The target is a bacterial DsrE family protein.

Target sequence: MSNDTQQGASGEKKLGILVRKDQYLDQVINLVEAAYKKGLETQLFFTGKSVMLTQDPDFAKLVGKANRISVCDVSFRANELSGEVPGVSFRDFATQARNAEMVGECDRYVVF

Starting minibinder sequence: NRREIRRRLQEELRRFEREIGPGTPEGREAIREFRRLARKLAKRVSRLEDALQIFADFVRYLKKRLQ

The two are predicted to dock like this:
């Protein structure tokens, strides 16, 4: 029974989300939650100014709903951030190479 | 839309190739990585603006790596 995952397009099971700007956290959360309810996997990559969103209390709403959350390490350090981020493993402080992997792994890819 | 994305990414790829040049192994590898990303973007991303932004971020990364 492949209900809602089948009506849109064949193979749309993984959604990649690149977040670049610091003003769309609510929209990102809404998209991730909608994907979660539909059984779609989401992979997120935060780069540029958007790394500041990791410091927003609402960032934790992504944890357990997004399947993998990565942060651009260069951007993180450039914004004078350090330490742990909810839902982001030490291996997921990464480079744009991780984003390129996500483009290849995901069936669709969008940018905020 | 996919045709337009492919066309624009090929233009950006040619620009990158001219800038980097094929003279070093590192440059050639960067060009191959860029070409692979272009193919993936044409298949996975539906909006031209999104494809171009992902491409631009990757160009910046590759240039920094090559110094």
């Amino acid at each position: 029974m492949s209900n809602d995952t089948q009506q849109g397009a064949s193979g749309e099971k993984k959604l990649g989300i690149l977040v670049r700007k610091d003003q769309y956290l609510d929209q990102v959360i809404n998209l991730v939650e909608a994907a979660y309810k539909k059984g779609l996997e989401t992979q997120l990559f935060f780069t540029g100014k958007s790394v500041m969103l990791t410091q927003d209390p609402d960032f934790a709403k992504l944890v357990g709903k997004a399947n993998r959350i990565s942060v651009c390490d260069v951007s993180f350090r450039a914004n004078e951030l350090s330490g742990e981020v909810p839902g982001v493993s030490f291996r997921d402080f990464a480079t744009q190479a991780r984003n390129a992997e996500m483009v290849g792994e995901c069936d669709r890819y969008v940018v905020f | 839309n996919r045709r337009e994305i492919r066309r624009r990414l090929q233009e950006e790829l040619r620009r990158f190739e001219r800038e980097i040049g094929p003279g070093t192994p590192e440059g050639r590898e960067a060009i191959r990585e860029f070409r692979r990303l272009a193919r993936k973007l044409a298949k996975r991303v539906s909006r031209l603006e999104d494809a171009l932004q992902i491409f631009a971020d990757f160009v910046r990364y590759l240039k920094k790596r090559l110094q």

All structures and effects on binding described here are computed by a model, not measured.

The first variant, R44K, raises predicted affinity sharply. In the binder's second helix, R44 lies against target V103 and D107, hydrogen-bonds to the C106 backbone and shares a main-chain hydrogen bond with Y109. Lysine gives up D107 and Y109 but bonds to the backbones of both V103 and C106, perhaps because its compact ammonium group fits better among their carbonyls. Elsewhere, binder D57 gains contact with target Q96, and binder I54 leaves target V111. This variant becomes the running best.

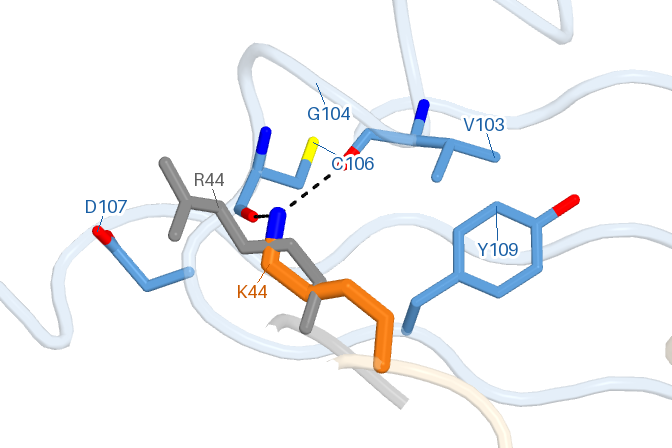
R44K beside target V103, G104, C106, D107 and Y109, with the old side chain in gray, the new one in orange and target residues in blue. Only one of the repeated predictions is pictured each time, with dashes for its possible hydrogen bonds; the discussion ignores those that don't recur across predictions.

With I54V, predicted affinity falls steeply. Isoleucine reaches from the third helix to L18 and Y109 on the target's strands, whereas valine only grazes these residues, N99 and V111. Being one carbon shorter, it probably leaves this hydrophobic patch underfilled. I54 stays.

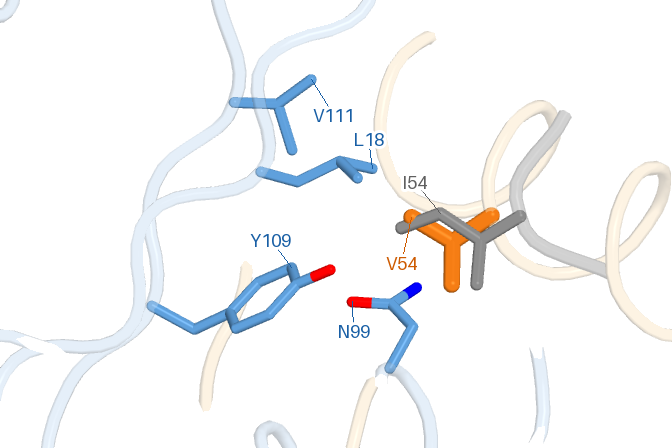
I54V with target L18, N99, Y109 and V111.

F58M brings a large fall in predicted affinity. The phenyl ring, also on the third helix, rests on Q96 and A100 of a target helix, and methionine shifts to N99 and A100. Binder K44 and Y61 gain hydrogen bonds, but binder L37 loses target A100 and binder D57 loses target Q96. A flexible chain seems a poor substitute for the ring's broad face.

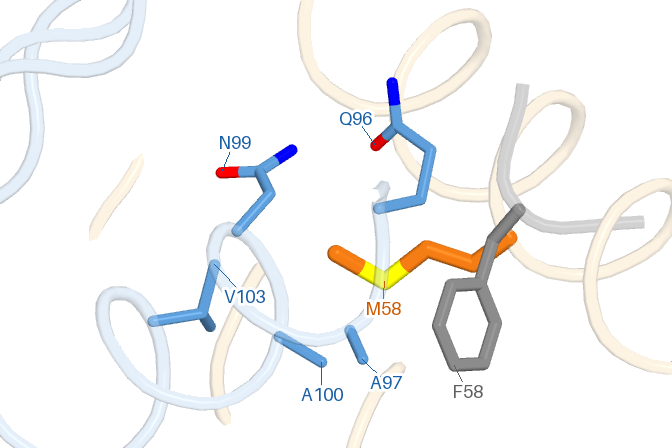
F58M with target Q96, A97, N99, A100 and V103.

K40N raises predicted affinity. Lysine at this second-helix position touches only target G104, while asparagine touches V103 as well. The shorter, neutral side chain may settle more closely against this part of the target helix, where glycine leaves room. The running best is now R44K+K40N.

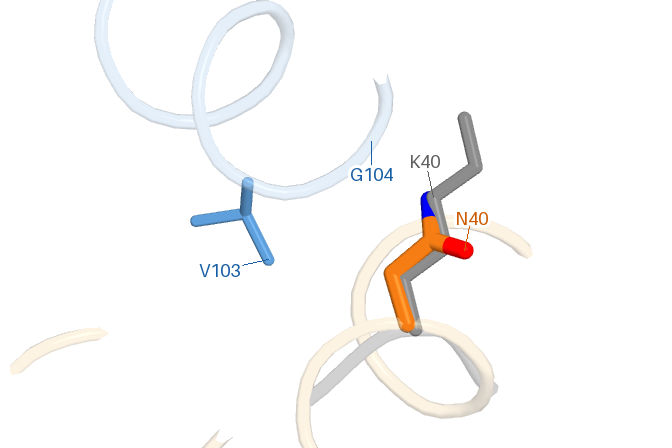
K40N beside target V103 and G104.

On adding D57S, predicted affinity drops sharply. The aspartate, in the third helix, forms a salt bridge with target R20 and leans on target Q96. Serine has no charge to offer the arginine and scarcely reaches Q96, and both losses plausibly contribute.

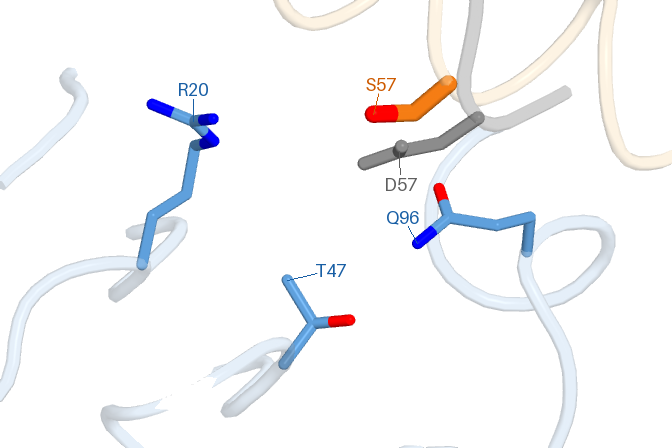
D57S with target R20, T47 and Q96.

F58M, now made in the R44K+K40N background, again lowers predicted affinity greatly. This time methionine keeps the ring's target partners, Q96 and A100, and adds A97. Binder Y61 gains a hydrogen bond to target T95, while binder N40 loses target G104. Reaching the same residues apparently does not make up for the shape and rigidity of phenylalanine.

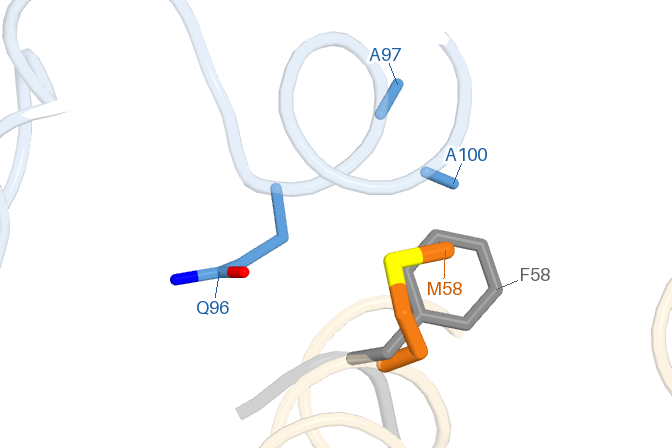
F58M with target Q96, A97 and A100.

N40S sends predicted affinity far below that of the running best. Serine still meets target V103 but loses G104. Of the residues seen at this position, only asparagine spans both, which suggests that its advantage lies in its fit and not simply in being small and neutral.

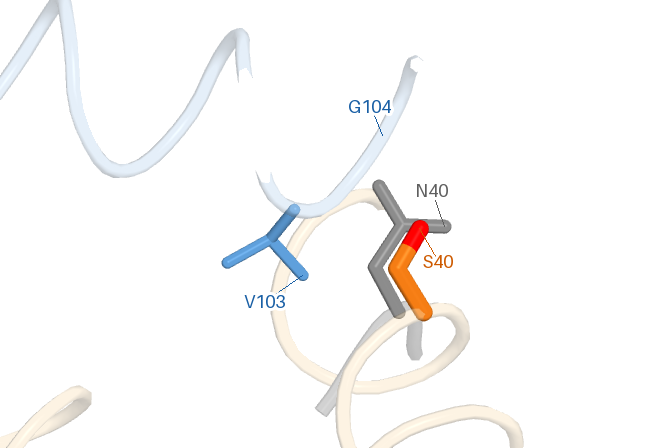
N40S beside target V103 and G104.

With R36K, predicted affinity falls. Neither residue at this second-helix position keeps a lasting contact with the target. Farther away, binder K44 adds contacts with target C106, D107 and Y109, and binder D57 loses target Q96. These mixed shifts do not clearly explain the result.

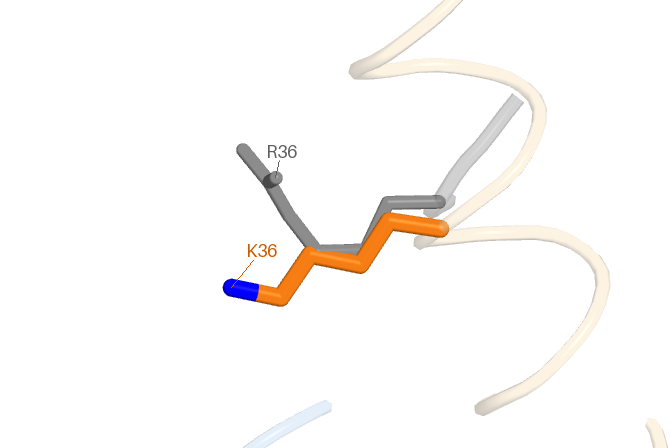
R36K, with no target residue near enough to be drawn.

D57A lowers predicted affinity. The salt bridge to target R20 disappears, but alanine preserves the contact with target Q96. That contact, along with alanine's preference for helices, may be why it costs less than serine. Both mutations point to the value of a carboxylate opposite the arginine.

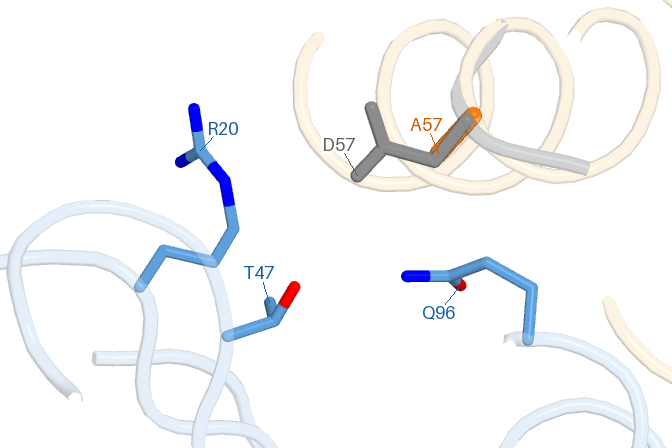
D57A with target R20, T47 and Q96.

R47W produces a steep fall in predicted affinity. The position lies in the loop between the binder's second and third helices, and neither side chain engages the target steadily, so the contacts offer no explanation. An effect of the bulky indole on the loop's shape is one possibility.

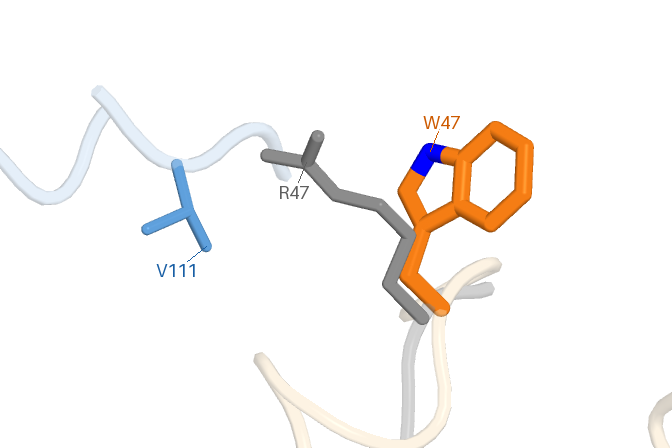
R47W near target V111.

For L37I, predicted affinity falls by a wide margin. Leucine extends from the second helix to target A100 and V103, while isoleucine retains only A100. The two are isomers, so shape is the likely cause: branching next to the backbone seems to put the methyl groups in a less useful place.

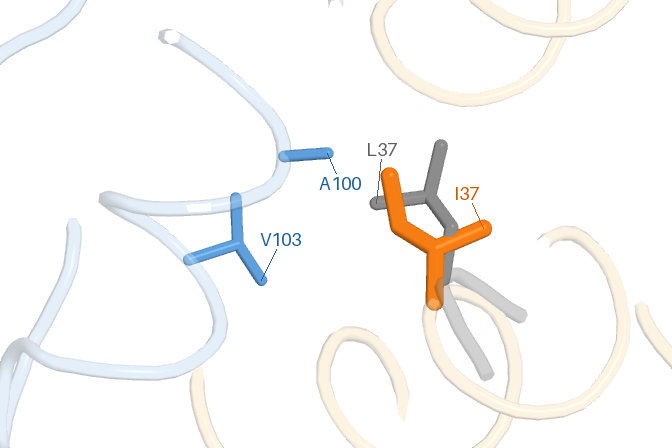
L37I with target A100 and V103.

L41F cuts predicted affinity sharply. Both side chains contact target V103 from the second helix, and the only contact lost is between binder D57 and target Q96. The larger, stiffer ring may disturb how the binder sits, although the contacts alone hardly account for so large a fall.

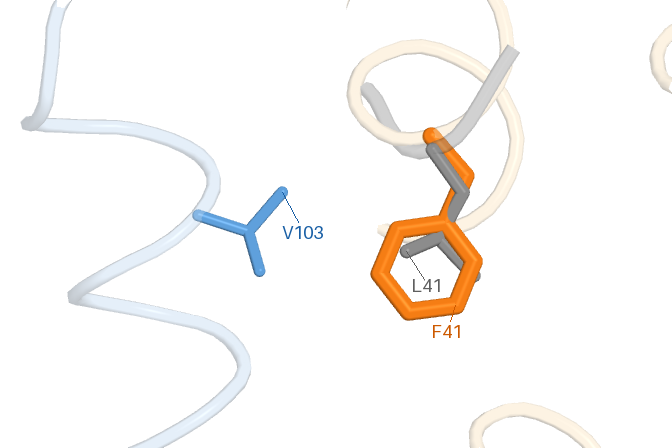
L41F beside target V103.

With F58T, predicted affinity drops a long way. Threonine loses target A100 and only brushes Q96. Nearby, binder D57 loses its salt bridge to target R20, and binder Y61 parts from target A97. The phenyl ring therefore appears to help seat this stretch of the third helix, which a small, branched residue does poorly.

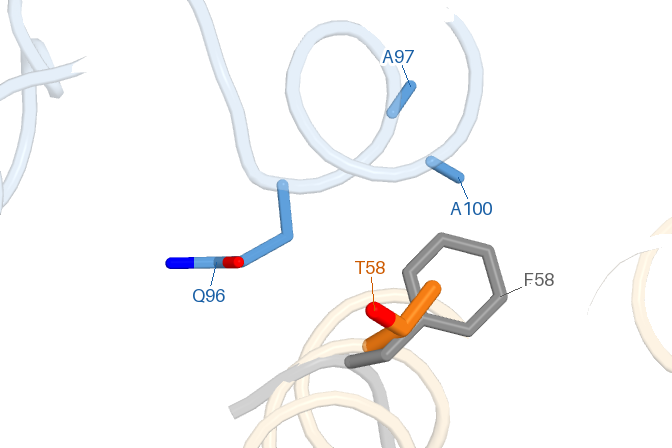
F58T with target Q96, A97 and A100.

L37S greatly reduces predicted affinity. Where leucine covers target A100 and V103, the short, polar serine makes no stable contact. Taken with L37I, this suggests that the site needs both nonpolar bulk and the particular reach of leucine.

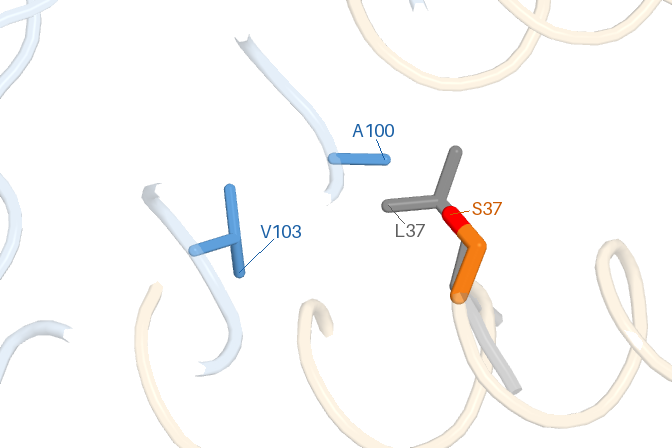
L37S with target A100 and V103.

I54F makes predicted affinity fall. The ring keeps target Y109 but trades L18 for N99, A100 and V103, while binder L37 and L41 both lose their hold on V103. Phenylalanine seems to take space that its neighbors were using. With valine apparently too small, isoleucine looks well matched in size.

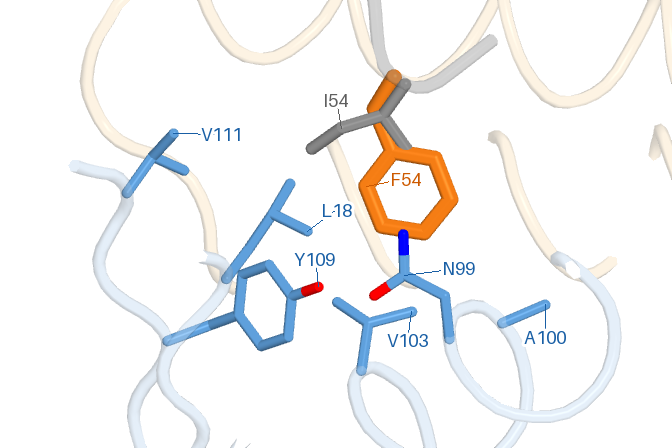
I54F among target L18, N99, A100, V103, Y109 and V111.

L41M leaves predicted affinity essentially unchanged, and the running best keeps leucine. Methionine makes only glancing contact with target V103, against which leucine sits firmly. Set beside L41F, this implies that the position tolerates a looser, flexible chain more readily than aromatic bulk.

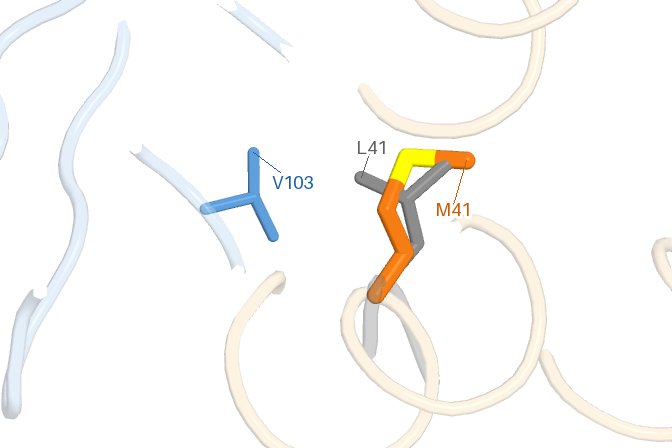
L41M beside target V103.

With Q53G, predicted affinity declines. In the running best, this third-helix glutamine lies along target R20 and hydrogen-bonds to it. Glycine loses the bond and nearly all of the contact, and its flexibility may also loosen the helix.

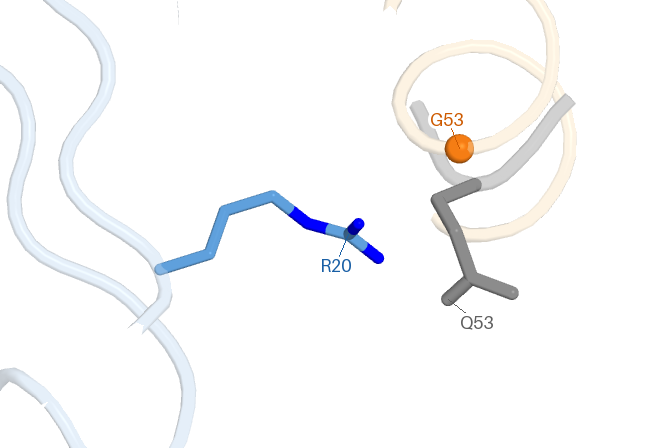
Q53G beside target R20.

K44L lowers predicted affinity. Leucine keeps contact with target V103 and adds Y109, but it cannot make lysine's hydrogen bonds to the backbone of V103, G104 and C106. Carbonyls exposed at the end of a helix suit a positively charged donor, and added nonpolar contact apparently does not compensate for losing one.

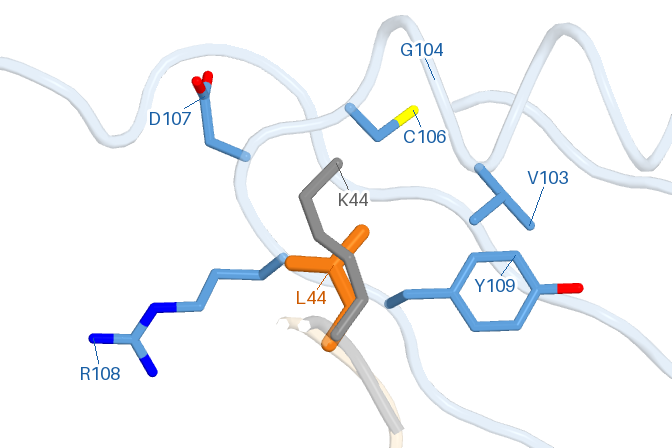
K44L with target V103, G104, C106, D107, R108 and Y109.

F58Y causes a large drop in predicted affinity. Tyrosine rests on target Q96 and A100 just as phenylalanine does. Binder D57 loses Q96, while binder K44 gains contact with target D107 and a main-chain bond to Y109. The added hydroxyl may be costly to bury or awkward to fit, though the contacts do not establish this.

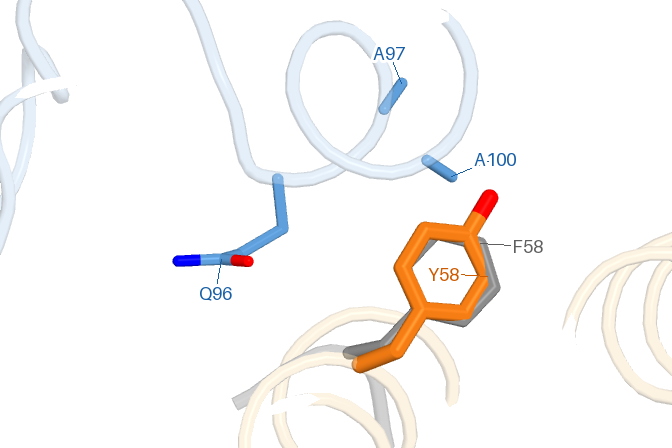
F58Y with target Q96, A97 and A100.

The best design overall is R44K+K40N, which has a confidently modelled interface and a predicted affinity far above that of the start.

Final sequence: NRREIRRRLQEELRRFEREIGPGTPEGREAIREFRRLARNLAKKVSRLEDALQIFADFVRYLKKRLQ

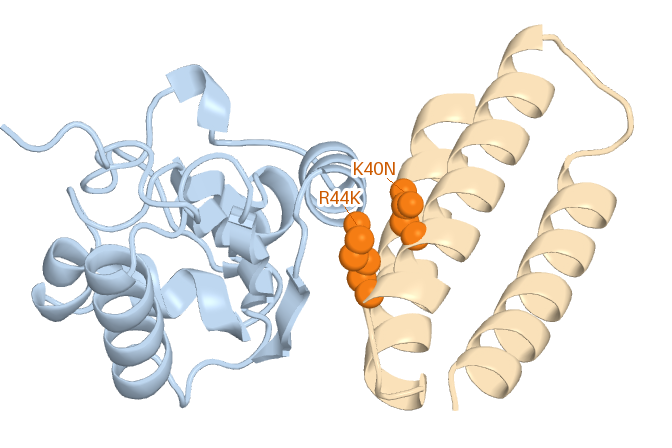
The final complex, with the target in pale blue, the binder in pale orange and the side chains changed by R44K+K40N as orange spheres.

The predictions favor a binder with closely fitted nonpolar side chains at the center of its interface: L37 against target A100 and V103, I54 against target L18 and Y109, and F58 against target Q96 and A100. Binder position 41, beside target V103, accepts leucine or methionine. In the model, binder V45, D50 and Y61 also touch the target, but their preferences are untested.

Around this center, the predictions favor specific polar residues. Binder position 44 does best with lysine, bonding to the backbone where the target helix ends, and position 40 with asparagine, spanning target V103 and G104. Target R20 is best met by a carboxylate at binder position 57 and a hydrogen-bonding amide at position 53.

The changes predicted to do harm in the binder are shrinking the central side chains, branching position 37 next to the backbone, placing aromatic bulk at 41 or 54, replacing or hydroxylating the ring at 58, and removing the polar contacts. Binder R36 and R47 are also best kept, since mutating them lowers predicted affinity even though neither has a steady partner on the target.